The target was a DUF3617 domain-containing protein from Burkholderiales.

Target sequence: MVFITSCLLASSLAFAQSSTKPGLWEITSKMSSPTNPQLNKQMEEAQKQMAAMPPAQRKMMEEMMAKQGVSMSPAAGGATAIKVCISPEMASRPPMEQRQGCTYKFSQSGSTHNFSFQCTNPPGDGEGQITFANADSYSGKMRINSMQGGKKETMDMQTTGKFLGANCGAIKPMQSAAK

Starting minibinder sequence: MSEDELIEEYLEFLKEESEDDPSLKEIYKAFKYFVKIAKKAGFSPEVILQLLQQLYFTIMALKFA

In silico complex, binder last:
Amino acid sequence: MVFITSCLLASSLAFAQSSTKPGLWEITSKMSSPTNPQLNKQMEEAQKQMAAMPPAQRKMMEEMMAKQGVSMSPAAGGATAIKVCISPEMASRPPMEQRQGCTYKFSQSGSTHNFSFQCTNPPGDGEGQITFANADSYSGKMRINSMQGGKKETMDMQTTGKFLGANCGAIKPMQSAAK
Amino acid sequence: MSEDELIEEYLEFLKEESEDDPSLKEIYKAFKYFVKIAKKAGFSPEVILQLLQQLYFTIMALKFA
């Protein structure tokens, strides 16, 4: 008598898990508009203004923001760096949960996460891709279409993430949305 | 809409987001503090708004990682 083994357990489990391990991450990003040179000029001016902030004043801002869970500083190439602490709960949750007014799509192929979102209030949509080079680093890009002050804006964002270690120091852990 | 009103509208958006997403609760407090300090440092409202948006989407991208 021959038993047929049914290996049909692959249904509905295509959900990827977060790949950011618990601890301190440094995330660098730079935004630009592909269609609005005036907005790019404003972003460039913002970076110059931030880099020109008196060092003592910048350090005070960074320290006070770190008490609220994120440290922010200027970075090379006109980018901005933040430091965030990923809690164990945040690291174990699925990427992005559904929320009222938004639809999210997520898929994972190897070390690459593909995603999109579409929201109605406020109106906006976007898509992006994040690729982990290894457990300690990722790079990614997003394109975002939104309404800001009644005006449509398209933005491109490049981002990188780097694991700095398990100890977050003074930076408060991000909490998970899941209960 | 004035530039200050745009900042307050964006902070209200972030507040609403943080009510349904605990991972944004502390981040929203940081955004509020950033606005206060950036105004005191002489940042223009346009600069403040653009940096808030960049911070927000940086966090959103992280949540897809």

All structures and binding effects described here were computed, not measured.

The first mutant introduced Phe13→Val and Phe43→Leu into the starting design, the initial baseline. Phe13, in the binder's first helix, had touched target Pro122, and Phe43, in a loop, had covered target Gln49, Met50 and Met53. The mutant was predicted to bind about as strongly as the baseline and was not retained. Val13 made no persistent contact and Leu43 reached only target Met53, suggesting that neither ring was essential.

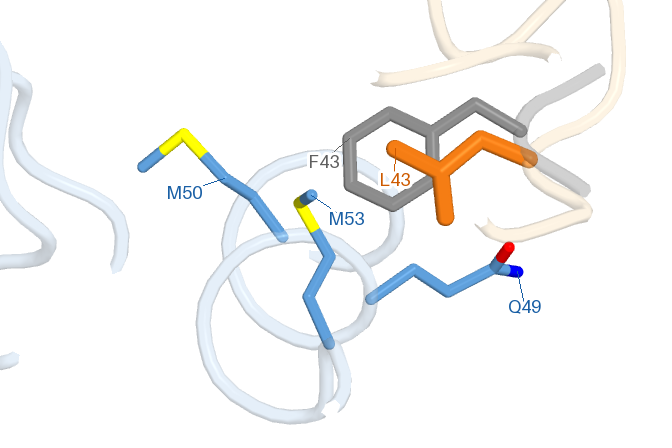
Phe43→Leu beside target Gln49, Met50 and Met53, with the old side chain gray, the new one orange and target residues blue. These views use one predicted model apiece and draw its polar contacts as dashes; a bond that most other predictions lack is treated as absent in the text.

Leu55→Ala and Phe64→Glu altered the binder's third helix, where Leu55 had met target Met72 and Phe64 had nestled among target Met96, Tyr104, Phe106 and Phe115. Predicted engagement of the target waned sharply. Ala55 only grazed the target, and Glu64 traded the nonpolar contacts for a hydrogen bond to the target's Met96 backbone. A carboxylate probably suited this aromatic pocket poorly, although shortening Leu55 may also have mattered.

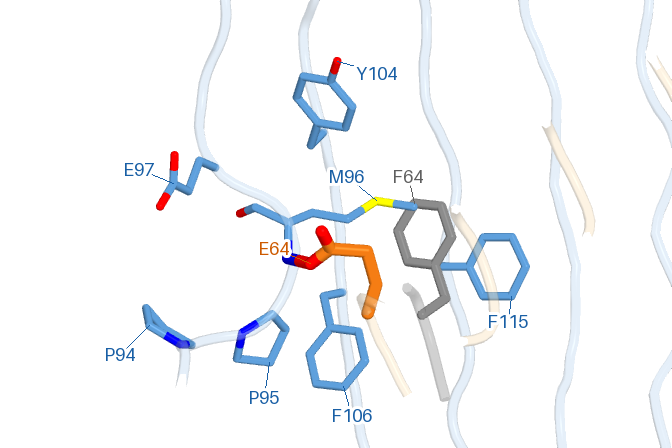
Phe64→Glu among target Met96, Tyr104, Phe106 and Phe115.

Asp21→Leu replaced a binder loop residue with no stable partner, while Tyr33→Ala removed a second-helix ring from target Met64. With both in place, modelled binding was about the same as for the baseline, which was kept. Leu21 lay against target Glu97 and Arg99, Ala33 lost contact, and binder Ile37 took over target Met64. These gains may have offset the loss of the ring.

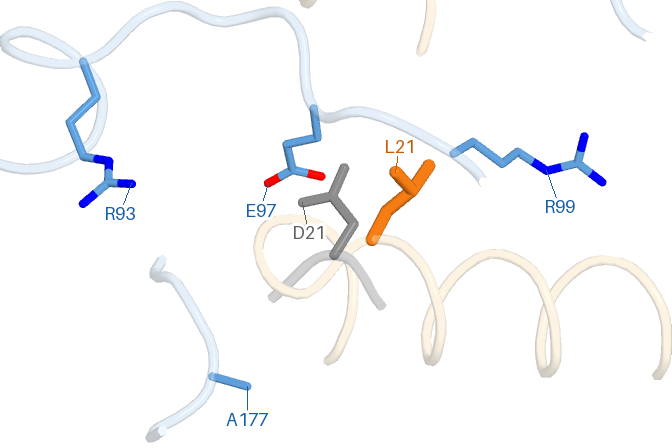
Asp21→Leu near target Arg93, Glu97 and Arg99.

Ala41→Ser and Ala65→Asp came next. Ala41 had brushed target Met53 and Gln57, while the C-terminal Ala65 had sat against target Ile130, Phe132 and Tyr138, its backbone hydrogen-bonded to target Ser19 and His113. The mutant fell far short of the baseline in the predictions. Ser41 remained marginal. Asp65 hydrogen-bonded to target Ser18 and Thr20 but kept only Phe132 of its former partners, so extra charge in this nonpolar site was the likelier cause.

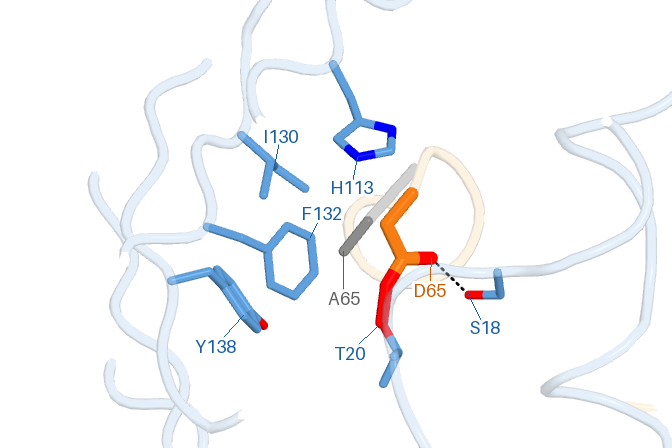
Ala65→Asp among target Ser18, Thr20, Ile130, Phe132 and Tyr138.

Asp21→Ser was evaluated with Ile27→His. Asp21 had lacked a lasting contact, and binder Ile27, in the second helix, had rested on target Val70. This binder was expected to bind more weakly than the baseline. Ser21 found no partner, and His27 touched target Val70 and Met174. A polar ring may have suited these hydrophobic neighbors less well, though the contacts showed no clear defect.

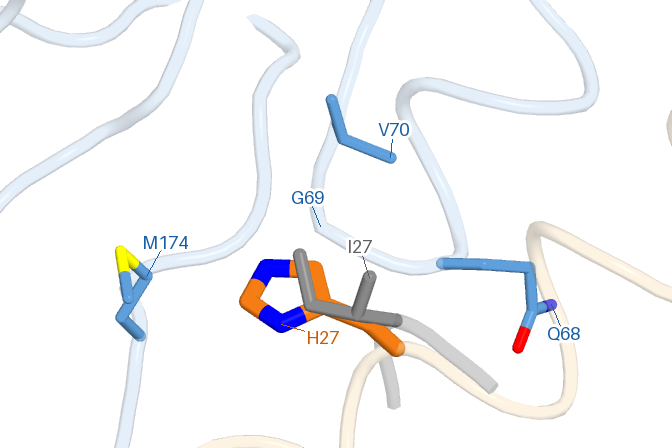
Ile27→His beside target Val70 and Met174.

Phe34→Met and Thr58→Gln affected the binder's second and third helices. Phe34 had contacted target Met61, Met65 and Met72, while Thr58 had fitted against the target's strand residues Ile27, Ser29 and Ile82 and hydrogen-bonded to Ser29. The mutant appeared in the model to bind less strongly than the baseline. It adopted a different pose, with Met34 on target Ile144 and Met155, and Gln58 on target Met43 and Ala46. Either the lost ring or a poor fit of the longer glutamine could have unsettled the original arrangement.

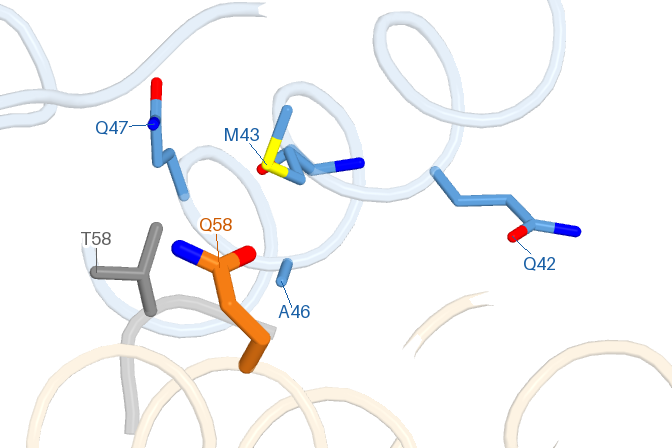
Thr58→Gln near target Met43 and Ala46, with the old binder superimposed on the new pose.

Pro22→Gly removed a ring lying against target Ser176 and Ala177, and Phe64→Met replaced the occupant of the target's aromatic pocket. Predicted engagement persisted essentially unchanged, and the baseline stood. Gly22 made only glancing contact. Met64 touched target Pro95, Met96 and Phe115 and kept the backbone hydrogen bond to target His113, suggesting that a flexible nonpolar chain could stand in for the phenyl ring.

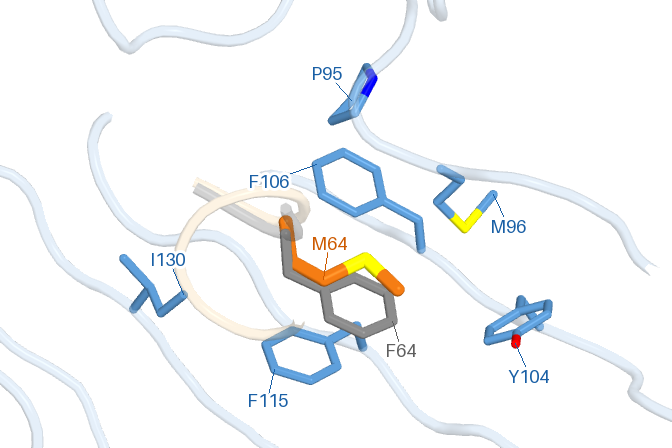
Phe64→Met among target Pro95, Met96 and Phe115.

Asp20→Gln changed a first-helix residue with no regular partner, and Gln50→Leu a third-helix residue resting on target Leu39 and Met43. With these in place, computed binding was stronger than for the baseline, and the mutant became the new baseline. Gln20 hydrogen-bonded to the backbone of target Gln100, while Leu50 contacted target Leu39, Gln42 and Met43. Leucine plausibly matched this largely nonpolar helical face better than an amide, but the two contributions could not be separated.

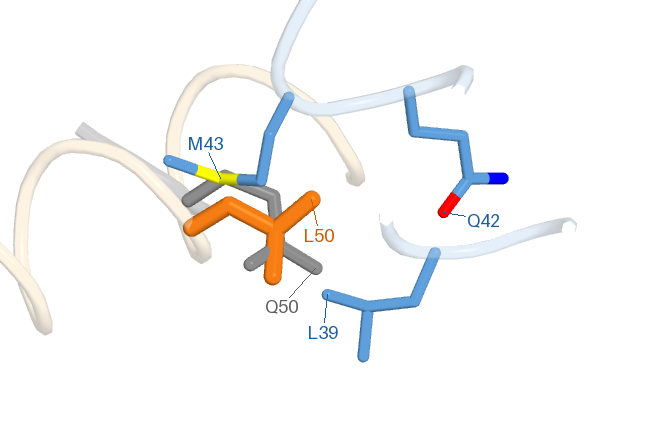
Gln50→Leu against target Leu39, Gln42 and Met43.

Asp21→Glu and Leu62→Phe were made on this background. Asp21 now formed a salt bridge with target Arg99, close to the like-charged target Glu97, and Leu62 touched target Ile86 and Tyr138. The mutant underperformed the baseline in the model. Glu21 lost the salt bridge but stayed near Glu97, while Phe62 added target Thr20, Trp25, Ile27 and Val84. Uncompensated repulsion or crowding by the ring may have outweighed the broader contact.

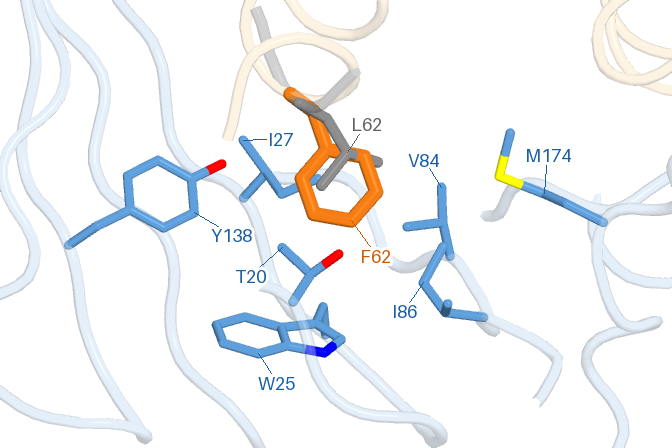
Leu62→Phe among target Trp25, Ile27, Val84, Ile86 and Tyr138.

Gln54→Val was evaluated with Ala65→Met. Gln54 had hydrogen-bonded to target Thr80 and the backbone of target Met31, and Ala65 had occupied the nonpolar terminal site. This binder was predicted to bind as strongly as the baseline and was set aside. Val54 replaced the hydrogen bonds with packing against target Met31, Met43 and Thr80. Met65 retained target Ile130, Phe132 and Tyr138, suggesting that the site accepted bulk more readily than charge.

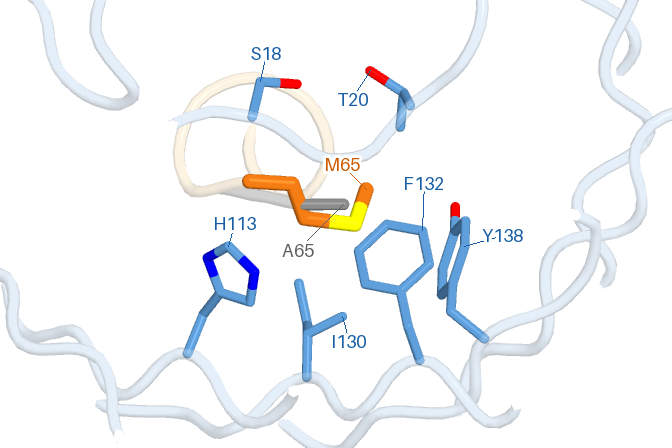
Ala65→Met beside target Ile130, Phe132 and Tyr138.

Glu26→Arg reversed a charge that had paired with target Lys172, and Ile27→Val shortened a side chain then touching target Met174. Modelled binding seemed about as strong as that of the baseline, which was retained. Arg26 lay along target Gln68 and Lys172 and hydrogen-bonded to the backbone of target Pro173, perhaps compensating for the salt bridge. Val27 only skimmed the surface, apparently at little cost.

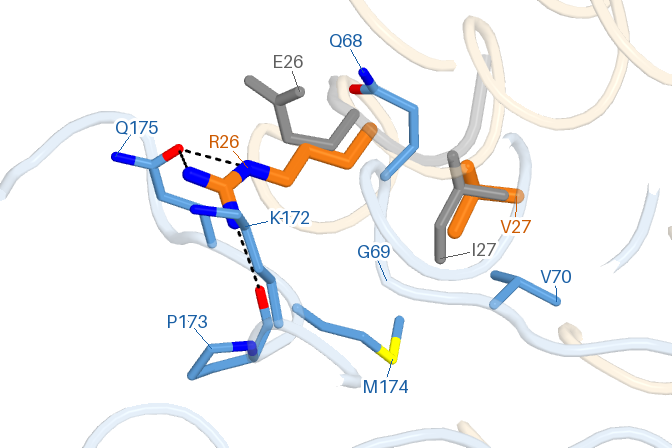
Glu26→Arg and Ile27→Val near target Gln68, Val70, Lys172, Pro173 and Met174.

Thr58→Ile and Phe64→Leu were then combined. Thr58 had supplied the hydrogen bond to target Ser29, and Phe64 had contacted target Met96, Tyr104 and Phe115. Predicted engagement dropped steeply. The model could not place the binder reliably, so no new contacts could be assigned. Since methionine had been tolerated at position 64, suspicion fell on the larger, hydroxyl-free side chain at 58, though branched leucine might also have fitted poorly.

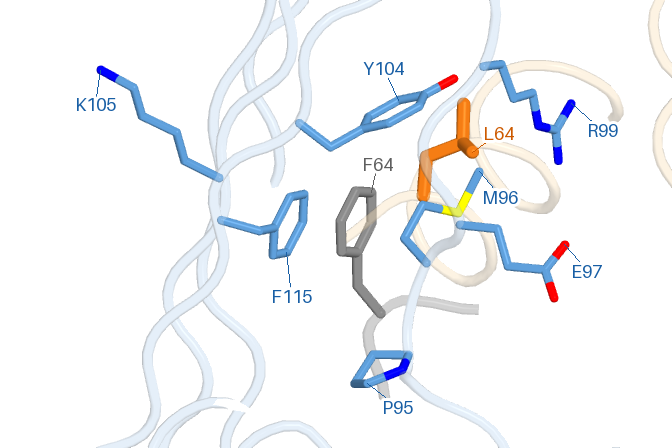
Phe64→Leu near target Met96, Tyr104 and Phe115, with the mutant superimposed on the earlier design's pose.

Ile37→Phe enlarged a second-helix residue touching target Met61, while Ile59→Leu reshaped a third-helix residue that scarcely reached target Ile82 and Met174. With both in place, predicted binding exceeded that of the baseline, and both were carried forward. Phe37 spread across target Met60, Met61 and Met64, its backbone hydrogen-bonded to target Gln57, and Leu59 settled against target Ile82. Methionine's polarizable sulfur packs well with aromatic rings, which may explain part of the gain.

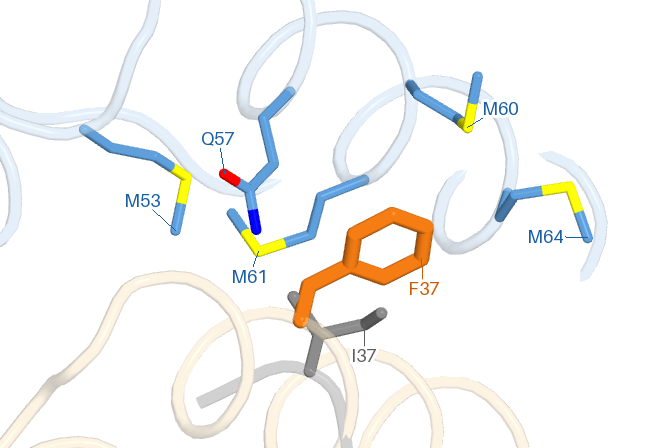
Ile37→Phe against target Gln57, Met60, Met61 and Met64.

Leu51→Ala and Leu55→Phe redistributed bulk along the binder's third helix. Leu51 had contacted target Ala46, Met50 and Met72, and Leu55 target Ile82. The mutant underperformed the new baseline in the calculations. Ala51 lost its partners, whereas Phe55 reached target Met65, Val70, Met72 and Ile82. The ring may have crowded its site or failed to make up for the gap at position 51.

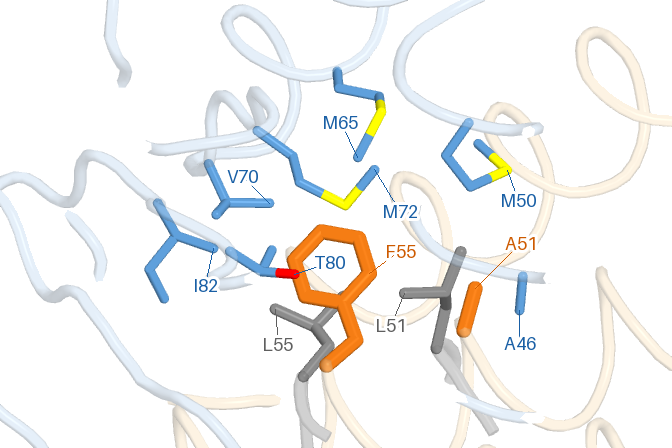
Leu55→Phe and Leu51→Ala near target Ala46, Met50, Met65, Val70, Met72 and Ile82.

Tyr33→Val was evaluated with Lys63→Trp. Tyr33 had touched target Met64 and Gln68, and Lys63 target Met96. This binder was expected to bind more weakly than the baseline. Val33 met target Met64 and Met65, and Trp63 met target Met90, Met96 and Met174, but binder Glu17 and Gln20 lost their bonds to target Arg99 and Gln100. As alanine had been tolerated at position 33, the bulky indole was the likelier source of disturbance.

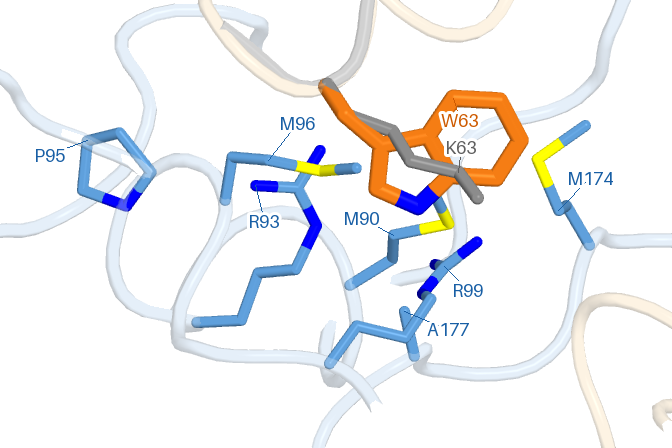
Lys63→Trp among target Met90, Met96 and Met174.

Phe13→Trp enlarged the ring on target Pro122. Ile27→Trp replaced a binder residue that contacted target Gly69, Val70 and Met174 and shared a backbone hydrogen bond with target Gln68. The mutant was predicted to bind less strongly than the baseline. Trp13 stayed on Pro122, but Trp27 kept only a faint contact with Met174. Together with the histidine and valine mutants, this suggested that position 27 preferred a compact aliphatic side chain.

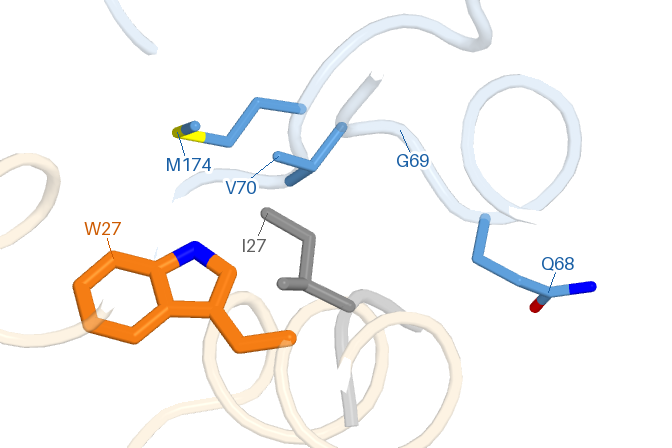
Ile27→Trp near target Gln68, Gly69, Val70 and Met174.

Phe43→Met and Phe57→Glu removed rings that had lain, respectively, on target Gln49, Met50 and Met53 and on target Ile144 and Met157. Computed engagement held steady, and the baseline was kept. Binder Met43 retained target Gln49 and Met50, while Glu57 touched target Met31, Ile144 and Met157. The contacts did not explain why a charge was tolerated among these nonpolar residues.

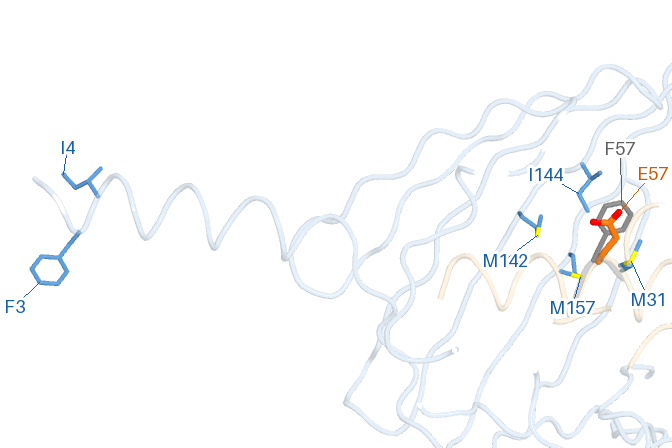
Phe57→Glu beside target Met31, Ile144 and Met157.

Asp21→Asn neutralized a charge close to target Glu97, and Phe37→Gln replaced the ring spanning target Met60, Met61 and Met64. With these in place, modelled binding was weaker than for the baseline. Asn21 hardly reached Glu97, and Gln37 kept only Met61. The shrunken contact was consistent with a preference for a broad hydrophobic side chain at position 37, though the mutation was not tested alone.

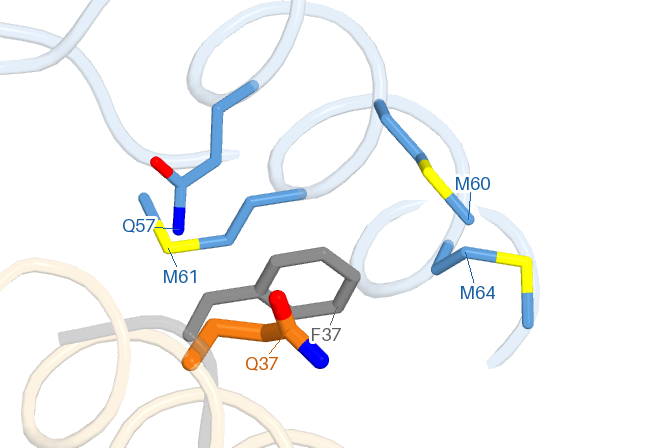
Phe37→Gln near target Gln57, Met60, Met61 and Met64.

The best design carried Asp20→Gln, Ile37→Phe, Gln50→Leu and Ile59→Leu. It was predicted to bind far more strongly than the starting design, with a confidently modelled interface.

Final sequence: MSEDELIEEYLEFLKEESEQDPSLKEIYKAFKYFVKFAKKAGFSPEVILLLLQQLYFTLMALKFA

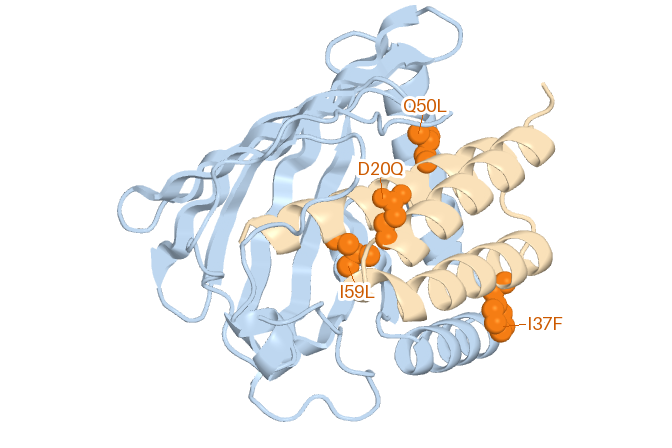
The final complex, with the target pale blue, the binder pale orange and side chains that differ from the start shown as orange spheres.

Overall, the predictions favored well-fitted hydrophobic side chains along the binder's second and third helices, although pairing of the mutations left individual assignments tentative. Binder Phe34, Phe37, Leu50 and Leu51 covered the target's methionine-rich helices, while Leu55, Leu59 and Leu62 faced its strands. Small, hydroxyl-bearing Thr58 paired with target Ser29. The C-terminus favored phenylalanine or methionine at position 64 and alanine or methionine at 65, and position 27 favored isoleucine or valine. At the margin, binder Glu17 and Gln20 supplied polar bonds to target Arg99 and Gln100, while positions 13, 22, 26, 33, 43, 54 and 57 each tolerated substitution.

The predictions argued against acidic side chains at 64 and 65, larger ones at 58, polar or short replacements at 37 and 51, and rings at 27, 55, 62 and 63. Added bulk often broadened contact without improving predicted binding, and was best placed where a nonpolar target surface had room for it.